The target is a PemK/MazF family toxin from a type II toxin-antitoxin system of a Campylobacteraceae bacterium, and the binder is a 124-residue nanobody. Every structure and outcome here is a computed prediction, untested by experiment.

Target: MKRIEQGDIYLVNFGRKYNSEIGKIRPAVIVQHDMLNRTLPHVRYKGVLVVPLTTDDVITEYKITVSKRENLHKDSFIIANWICTIDYTHILFEKGRLTKLRAQEIEELKKRICALM

Starting nanobody: EVQLVESGGGLVQPGGSLRLSCAASGRTSSINTMGWYRQAPGKGRELVAGIMVIVPWTGYADSVKGRFTISRDNAKNTLYLQMNSLRPEDTAVYYCAFSKSFDLFSDPSGWDYWGQGTLVTVSS

A model of the two together, with the target as the first chain:
Amino acid sequence: MKRIEQGDIYLVNFGRKYNSEIGKIRPAVIVQHDMLNRTLPHVRYKGVLVVPLTTDDVITEYKITVSKRENLHKDSFIIANWICTIDYTHILFEKGRLTKLRAQEIEELKKRICALM
Amino acid sequence: EVQLVESGGGLVQPGGSLRLSCAASGRTSSINTMGWYRQAPGKGRELVAGIMVIVPWTGYADSVKGRFTISRDNAKNTLYLQMNSLRPEDTAVYYCAFSKSFDLFSDPSGWDYWGQGTLVTVSS
Repeated sequence: MKRIEQGDIYLVNFGRKYNSEIGKIRPAVIVQHDMLNRTLPHVRYKGVLVVPLTTDDVITEYKITVSKRENLHKDSFIIANWICTIDYTHILFEKGRLTKLRAQEIEELKKRICALM
Repeated sequence: EVQLVESGGGLVQPGGSLRLSCAASGRTSSINTMGWYRQAPGKGRELVAGIMVIVPWTGYADSVKGRFTISRDNAKNTLYLQMNSLRPEDTAVYYCAFSKSFDLFSDPSGWDYWGQGTLVTVSS
């Protein structure tokens, strides 16, 4: 079972066809604690909390800018309240991890998610 | 706005190859996804191949994987589809499509700009 970590950015299939090259594919960041990530092999329902990336510059206080970097060819945004749960099998591991948030970006994301509650 | 013009279609024998081109003009800087669709007579449009701008991703329908290759030339604003090992069932009008969004790869209604289409006929 492939290990995932908080702040990892993978391609995720958000469409009807999981594990397909064709569908609603977009990059998403793993937002849940690494303690939860370590329990995935041991739970029946393998839900993973993610936030999809977007290039839409929405006006919101929950926006985090992610500058272009390796395997992310445009400046992108994370909109913290777009958090959702996906099945672990919808992560496209065959493409590898695209990139990872910087430590500062992970801390800012956690603050924005906590602010939703 | 964005205008798309396909070319490269034609008649080809089974096992042959064709290369389709899609020339884009206009305001292409906001485009995040590009794709090739095909429509056989009496059938709906189906996504054949897609490419993203934001990440190094290309994807293919199962029916063409290993035979077709999508690529683009950033300098010329041109999208390509290399079609190898063509079969009679590949006969269709091929359309290129561009979108400002990347979450609409499969649904034809989510694409913002379409070309007029180019006919590919595969027959002996």

Numbering runs sequentially along each chain, not by an antibody scheme. In the nanobody's CDR2 loop, Ile54 pairs backbones with target His73, Val55 rests on target Leu98, and Trp57 covers target Leu11 and Ile25. In CDR3, Phe102 and Asp103 meet target Arg26. CDR1 hydrogen-bonds to target Thr55 and Lys74, while framework residues Tyr60 and Lys65 hold target Glu21. This design is the first incumbent, meaning the best so far, and each new design is built on the incumbent and compared with it.

Problem: Binder Gly59 grazes target Glu21 and Ile22. How would G59N change engagement with the target?

Solution: It weakens predicted engagement. No reliable pose emerges, so contacts cannot explain why; perhaps there is little room for a side chain.

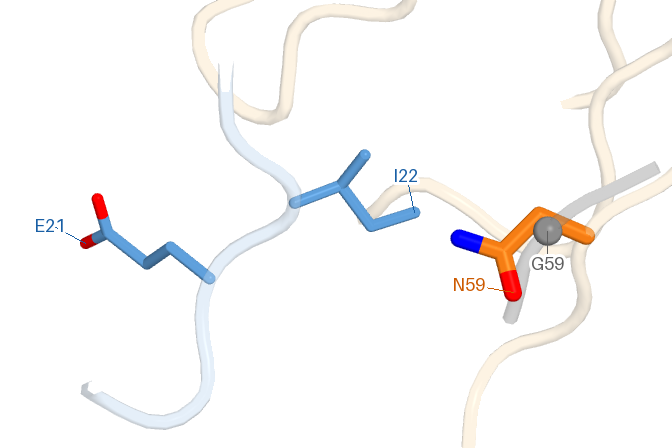
G59N near target Glu21 and Ile22, with the old residue gray, the new orange and the target's blue. Dashes in these pictures mark polar contacts in a single prediction; the description keeps to bonds found in a majority of the models.

Problem: Binder Phe102 lies against target Arg26, Pro27, Leu53 and Thr54. Does F102L favour or disfavour binding?

Solution: It favours predicted binding and becomes the incumbent. Leucine trades target Pro27 for Thr55, binder Met52 reaches target Leu11, and binder Leu104 pairs backbones with target Ile25. A smaller hydrophobic side chain may let the loop settle closer.

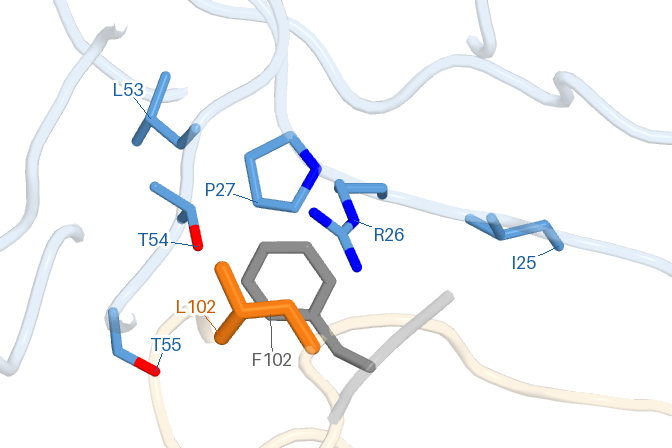
F102L among target Arg26, Pro27, Leu53, Thr54 and Thr55.

Problem: Binder Leu102 contacts target Arg26 and Leu53 through Thr55. Binder Ser30 skims target Lys74, and Ser106 skims target Ile22 and Gly23. Can S30T+L102R+S106G out-bind the incumbent?

Solution: No, it is predicted to fall far short. Arg102 hydrogen-bonds to the backbone of target Leu53 but brings positive charge beside target Arg26, and the pairing with target Ile25 disappears. Repulsion is plausible, though no swap is isolated.

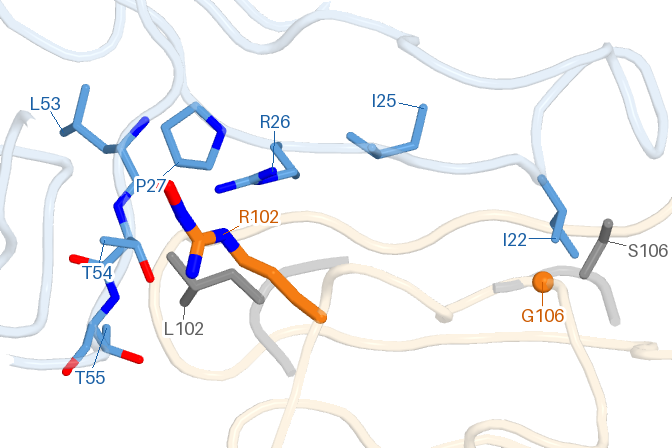
L102R and S106G with target Ile22, Arg26 and Leu53.

Problem: Binder Asp107 leans on target Ile22. How does D107G rate as a modification to binding?

Solution: Harmful, the prediction says. Glycine keeps no lasting contact, and CDR3 loses some packing on target Lys24 and Arg26, plus its pairing with Ile25. Added flexibility may unsettle the loop.

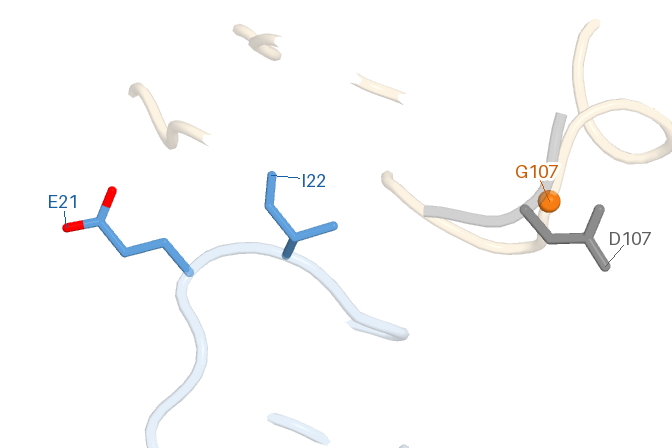
D107G beside target Glu21 and Ile22.

Problem: The backbone of binder Ile31 hydrogen-bonds to target Lys74. Binder Thr58 brushes target Lys95, and Ser106 brushes target Ile22 and Gly23. Does I31L+T58W+S106A leave affinity intact?

Solution: No, predicted affinity drops. Leu31 keeps the bond, Trp58 and Ala106 hardly reach the target, and binder Met52 leaves target Ile25. The extra hydrophobic surface apparently finds no partner.

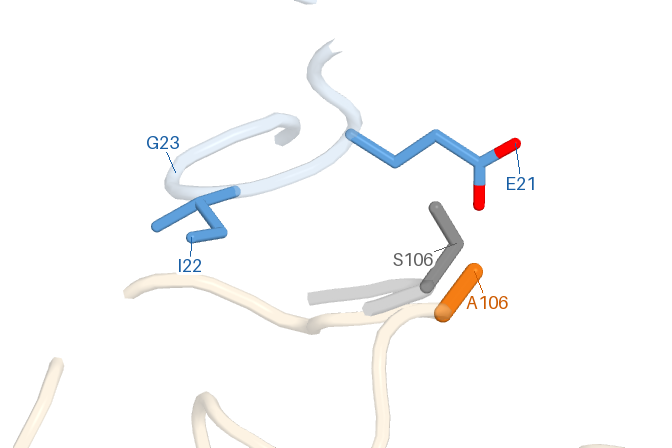
S106A near target Glu21, Ile22 and Gly23.

Problem: Binder Met52 covers target Leu11 and Ile25. Binder Leu102 and Asp103 both contact target Arg26, the aspartate through a salt bridge. How would M52Y+L102Q+D103Y change engagement?

Solution: It greatly weakens modelled engagement, leaving no trustworthy pose. Removing both a hydrophobic side chain and a complementary charge could be responsible, but blame cannot be divided.

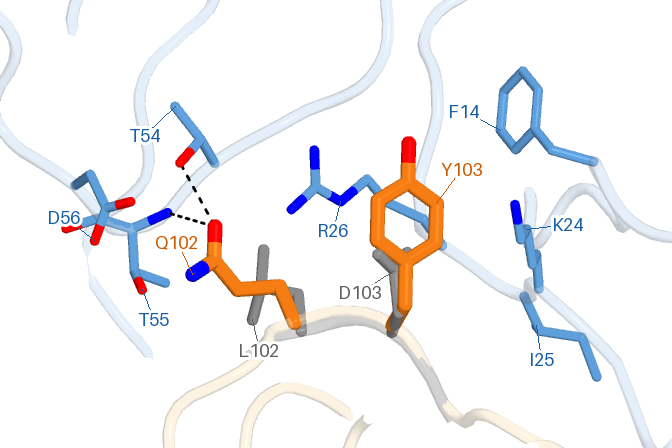
L102Q and D103Y with target Lys24, Arg26 and Thr54.

Problem: Binder Met52 covers target Leu11 and Ile25, while Ile54 lies against target Leu72 and Lys74. Does M52L+I54T favour or disfavour binding?

Solution: It disfavours predicted binding. Leu52 only grazes target Leu11, and Thr54 keeps the backbone bond to target His73 but loses its packing. Both side chains may lack the necessary reach.

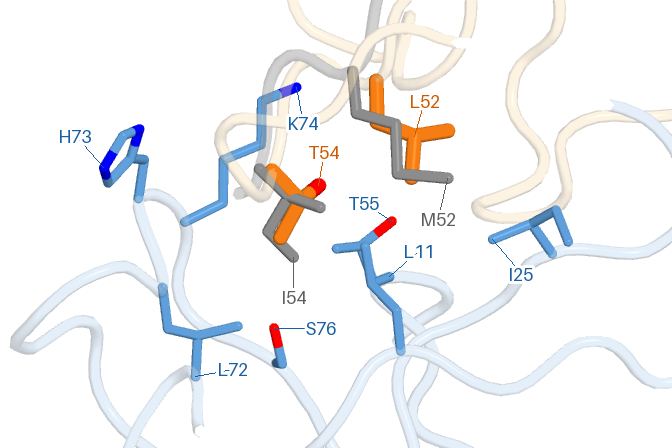
M52L and I54T with target Leu11, Ile25, Leu72 and Lys74.

Problem: Binder Val53 and Ile54 both bond to target His73 and touch Lys74, while binder Leu104 pairs with target Ile25. Can V53W+I54Y+L104M out-bind the incumbent?

Solution: No, it is expected to fall short. Tyr54 and Met104 retain their backbone bonds, and the tyrosine reaches target Pro27. However, Trp53 loses its bond and packing, and binder Leu102 leaves target Leu53. The rings may crowd CDR2.

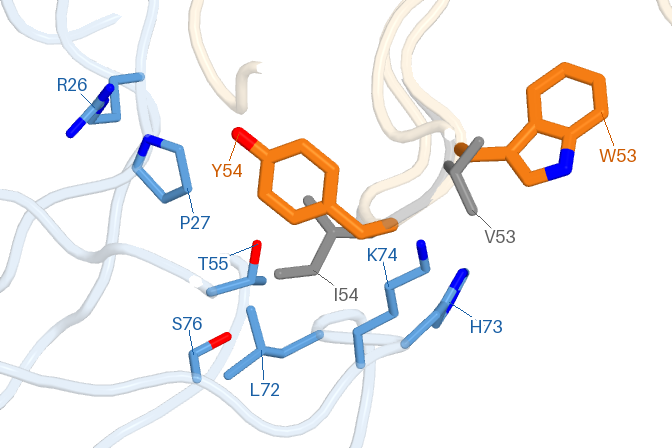
V53W and I54Y near target Pro27, His73 and Lys74.

Problem: The backbones of binder Ile31 and Val53 bond to target Lys74 and His73 respectively, and binder Ser101 skims target Arg26. How does I31Q+V53H+S101W rate?

Solution: Very harmful to predicted binding. With no dependable pose, the cause stays open, although tryptophan may be too bulky for position 101.

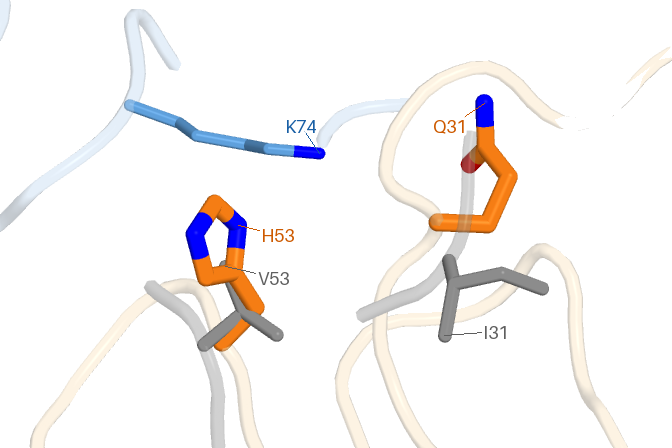
I31Q and V53H around target Lys74.

Problem: Binder Val53 meets target His73 and Lys74, Asp103 forms a salt bridge with target Arg26, and Asp107 touches target Ile22. Does V53I+D103W+D107E leave affinity intact?

Solution: No, computed affinity drops. Ile53 preserves valine's contacts, but Glu107 holds none steadily. Trp103 spreads over target Phe14 and Lys24 through Arg26, which may not repay the lost salt bridge.

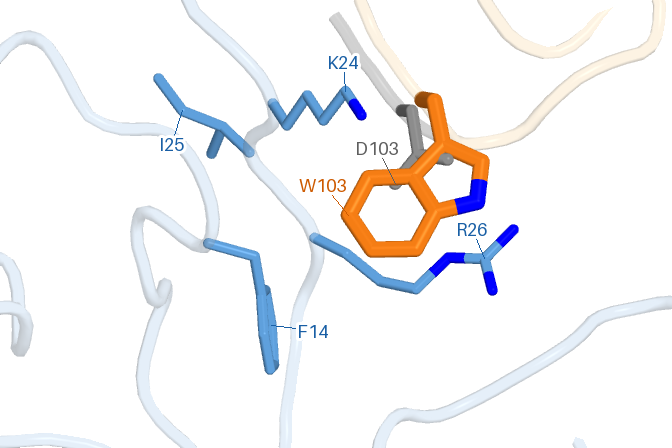
D103W with target Phe14, Lys24, Ile25 and Arg26.

Problem: Binder Val53 meets target His73 and Lys74; Trp57 covers target Leu11, Ile25 and Lys95; and Phe105 rests on target Lys24. How would V53S+W57F+F105N change engagement?

Solution: It greatly strengthens predicted engagement, and all three swaps enter the incumbent. Ser53 keeps the backbone bond, Phe57 adds target Leu92, and Asn105 only brushes the surface. The smaller ring may fit the hydrophobic patch better, but the credit cannot be assigned to one swap.

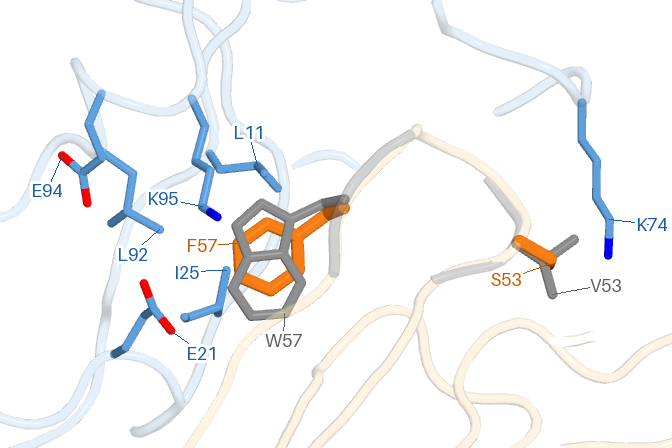
V53S and W57F with target Leu11, Ile25, Lys74 and Leu92.

Problem: Binder Val55 nestles against target Leu72 and Leu98; Ser101 now hydrogen-bonds to target Arg26; and Asn105 skims target Gly23 and Lys24. Does V55L+S101W+N105W favour or disfavour binding?

Solution: It strongly disfavours modelled binding, and no convincing pose remains. All three swaps add bulk, suggesting crowding, and the serine hydroxyl is gone.

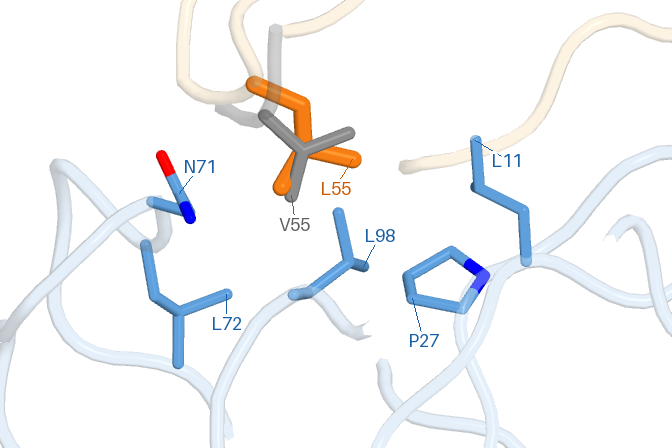
V55L among target Leu11, Leu72 and Leu98.

Problem: Binder Ile31 bonds to target Lys74, and Phe57 covers target Leu11, Ile25, Leu92 and Lys95. Can I31Y+F57E out-bind the incumbent?

Solution: No, its predicted binding falls far short. Tyr31 has no stable contact, and Glu57 retains only target Ile25. Placing a charge against a hydrophobic patch is probably costly.

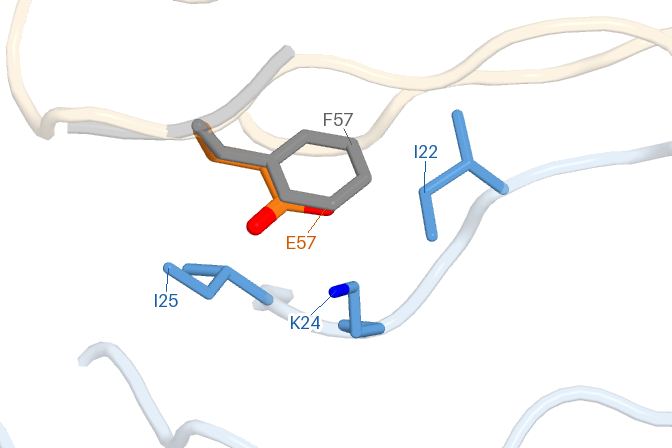
F57E near target Ile22, Lys24 and Ile25, with the old binder overlaid on the new pose.

Problem: The backbone of binder Thr58 now hydrogen-bonds to target Lys95. How does T58L rate?

Solution: Harmful, by prediction. That bond disappears, as do the bonds from binder Tyr60 and Lys65 to target Glu21, although binder Asp103 gains a salt bridge with target Lys24. Threonine may help position this stretch of backbone.

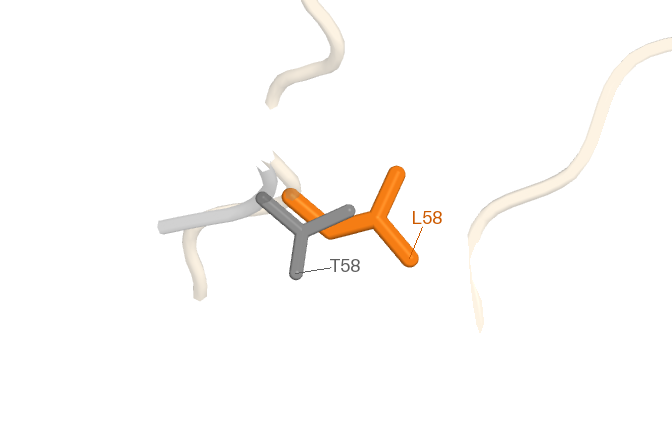
T58L, with no target residue close enough to draw.

Problem: Binder Asp103 touches target Lys24 and pairs its charge with Arg26, while binder Asn105 skims target Gly23 and Lys24. Does D103Q+N105L leave affinity intact?

Solution: No, expected affinity drops. Both new residues touch target Lys24, but target Arg26 loses its salt bridge and its contacts with binder Ser101 and Leu102. The missing negative charge is a likely cause.

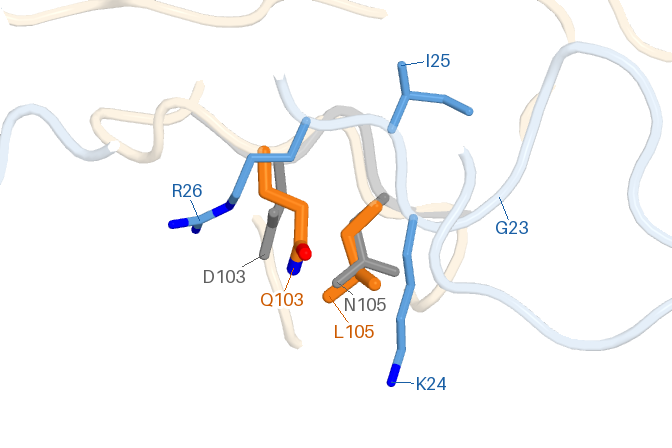
D103Q and N105L beside target Gly23, Lys24 and Arg26.

Problem: Binder Leu102 contacts target Arg26 and Leu53 through Thr55, and binder Asp103 bridges to target Arg26. How would L102I+D103E change engagement?

Solution: It strengthens predicted engagement and becomes the incumbent. Ile102 trades target Leu53 for Pro27, and Glu103 keeps the salt bridge. Binder Pro56 regains target His73, but CDR1 loses hydrogen bonds, so the contacts do not clearly explain the gain.

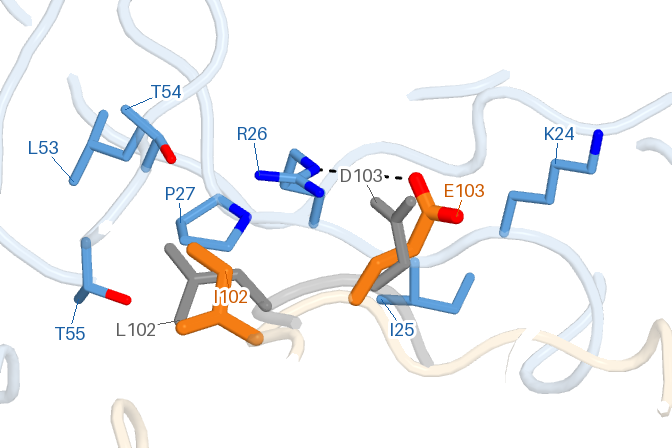
L102I and D103E with target Lys24, Arg26, Pro27 and Leu53.

The best design of the series carries V53S+W57F+F102I+D103E+F105N. It is predicted to bind far better than the start, with a confidently modelled interface.

Final nanobody: EVQLVESGGGLVQPGGSLRLSCAASGRTSSINTMGWYRQAPGKGRELVAGIMSIVPFTGYADSVKGRFTISRDNAKNTLYLQMNSLRPEDTAVYYCAFSKSIELNSDPSGWDYWGQGTLVTVSS

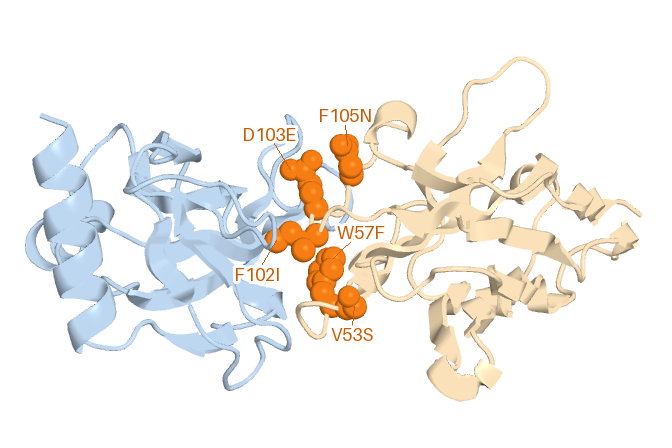
The final complex, with the target pale blue, the binder pale orange and the changed side chains as orange spheres.

The predictions favour a binder that fills two sites with moderately sized hydrophobic side chains: phenylalanine at 57 against target Leu11, Ile25 and Leu92, and isoleucine or leucine at 102 beside target Arg26 and Thr54. They also favour an acid at 103 to pair with target Arg26. Binder Met52, Ile54 and Val55 supply further packing, while binder positions 53, 54 and 104 make backbone bonds to target His73 and Ile25. Binder Thr58, Gly59 and Asp107 are worth keeping, since a lone swap at each fares worse, and small polar residues suffice at 53 and 105.

The choices to avoid, all inferred from combined swaps, are a negative charge at 57, a polar or positive residue at 102, a neutral one at 103, and bulky rings at 53 or 101.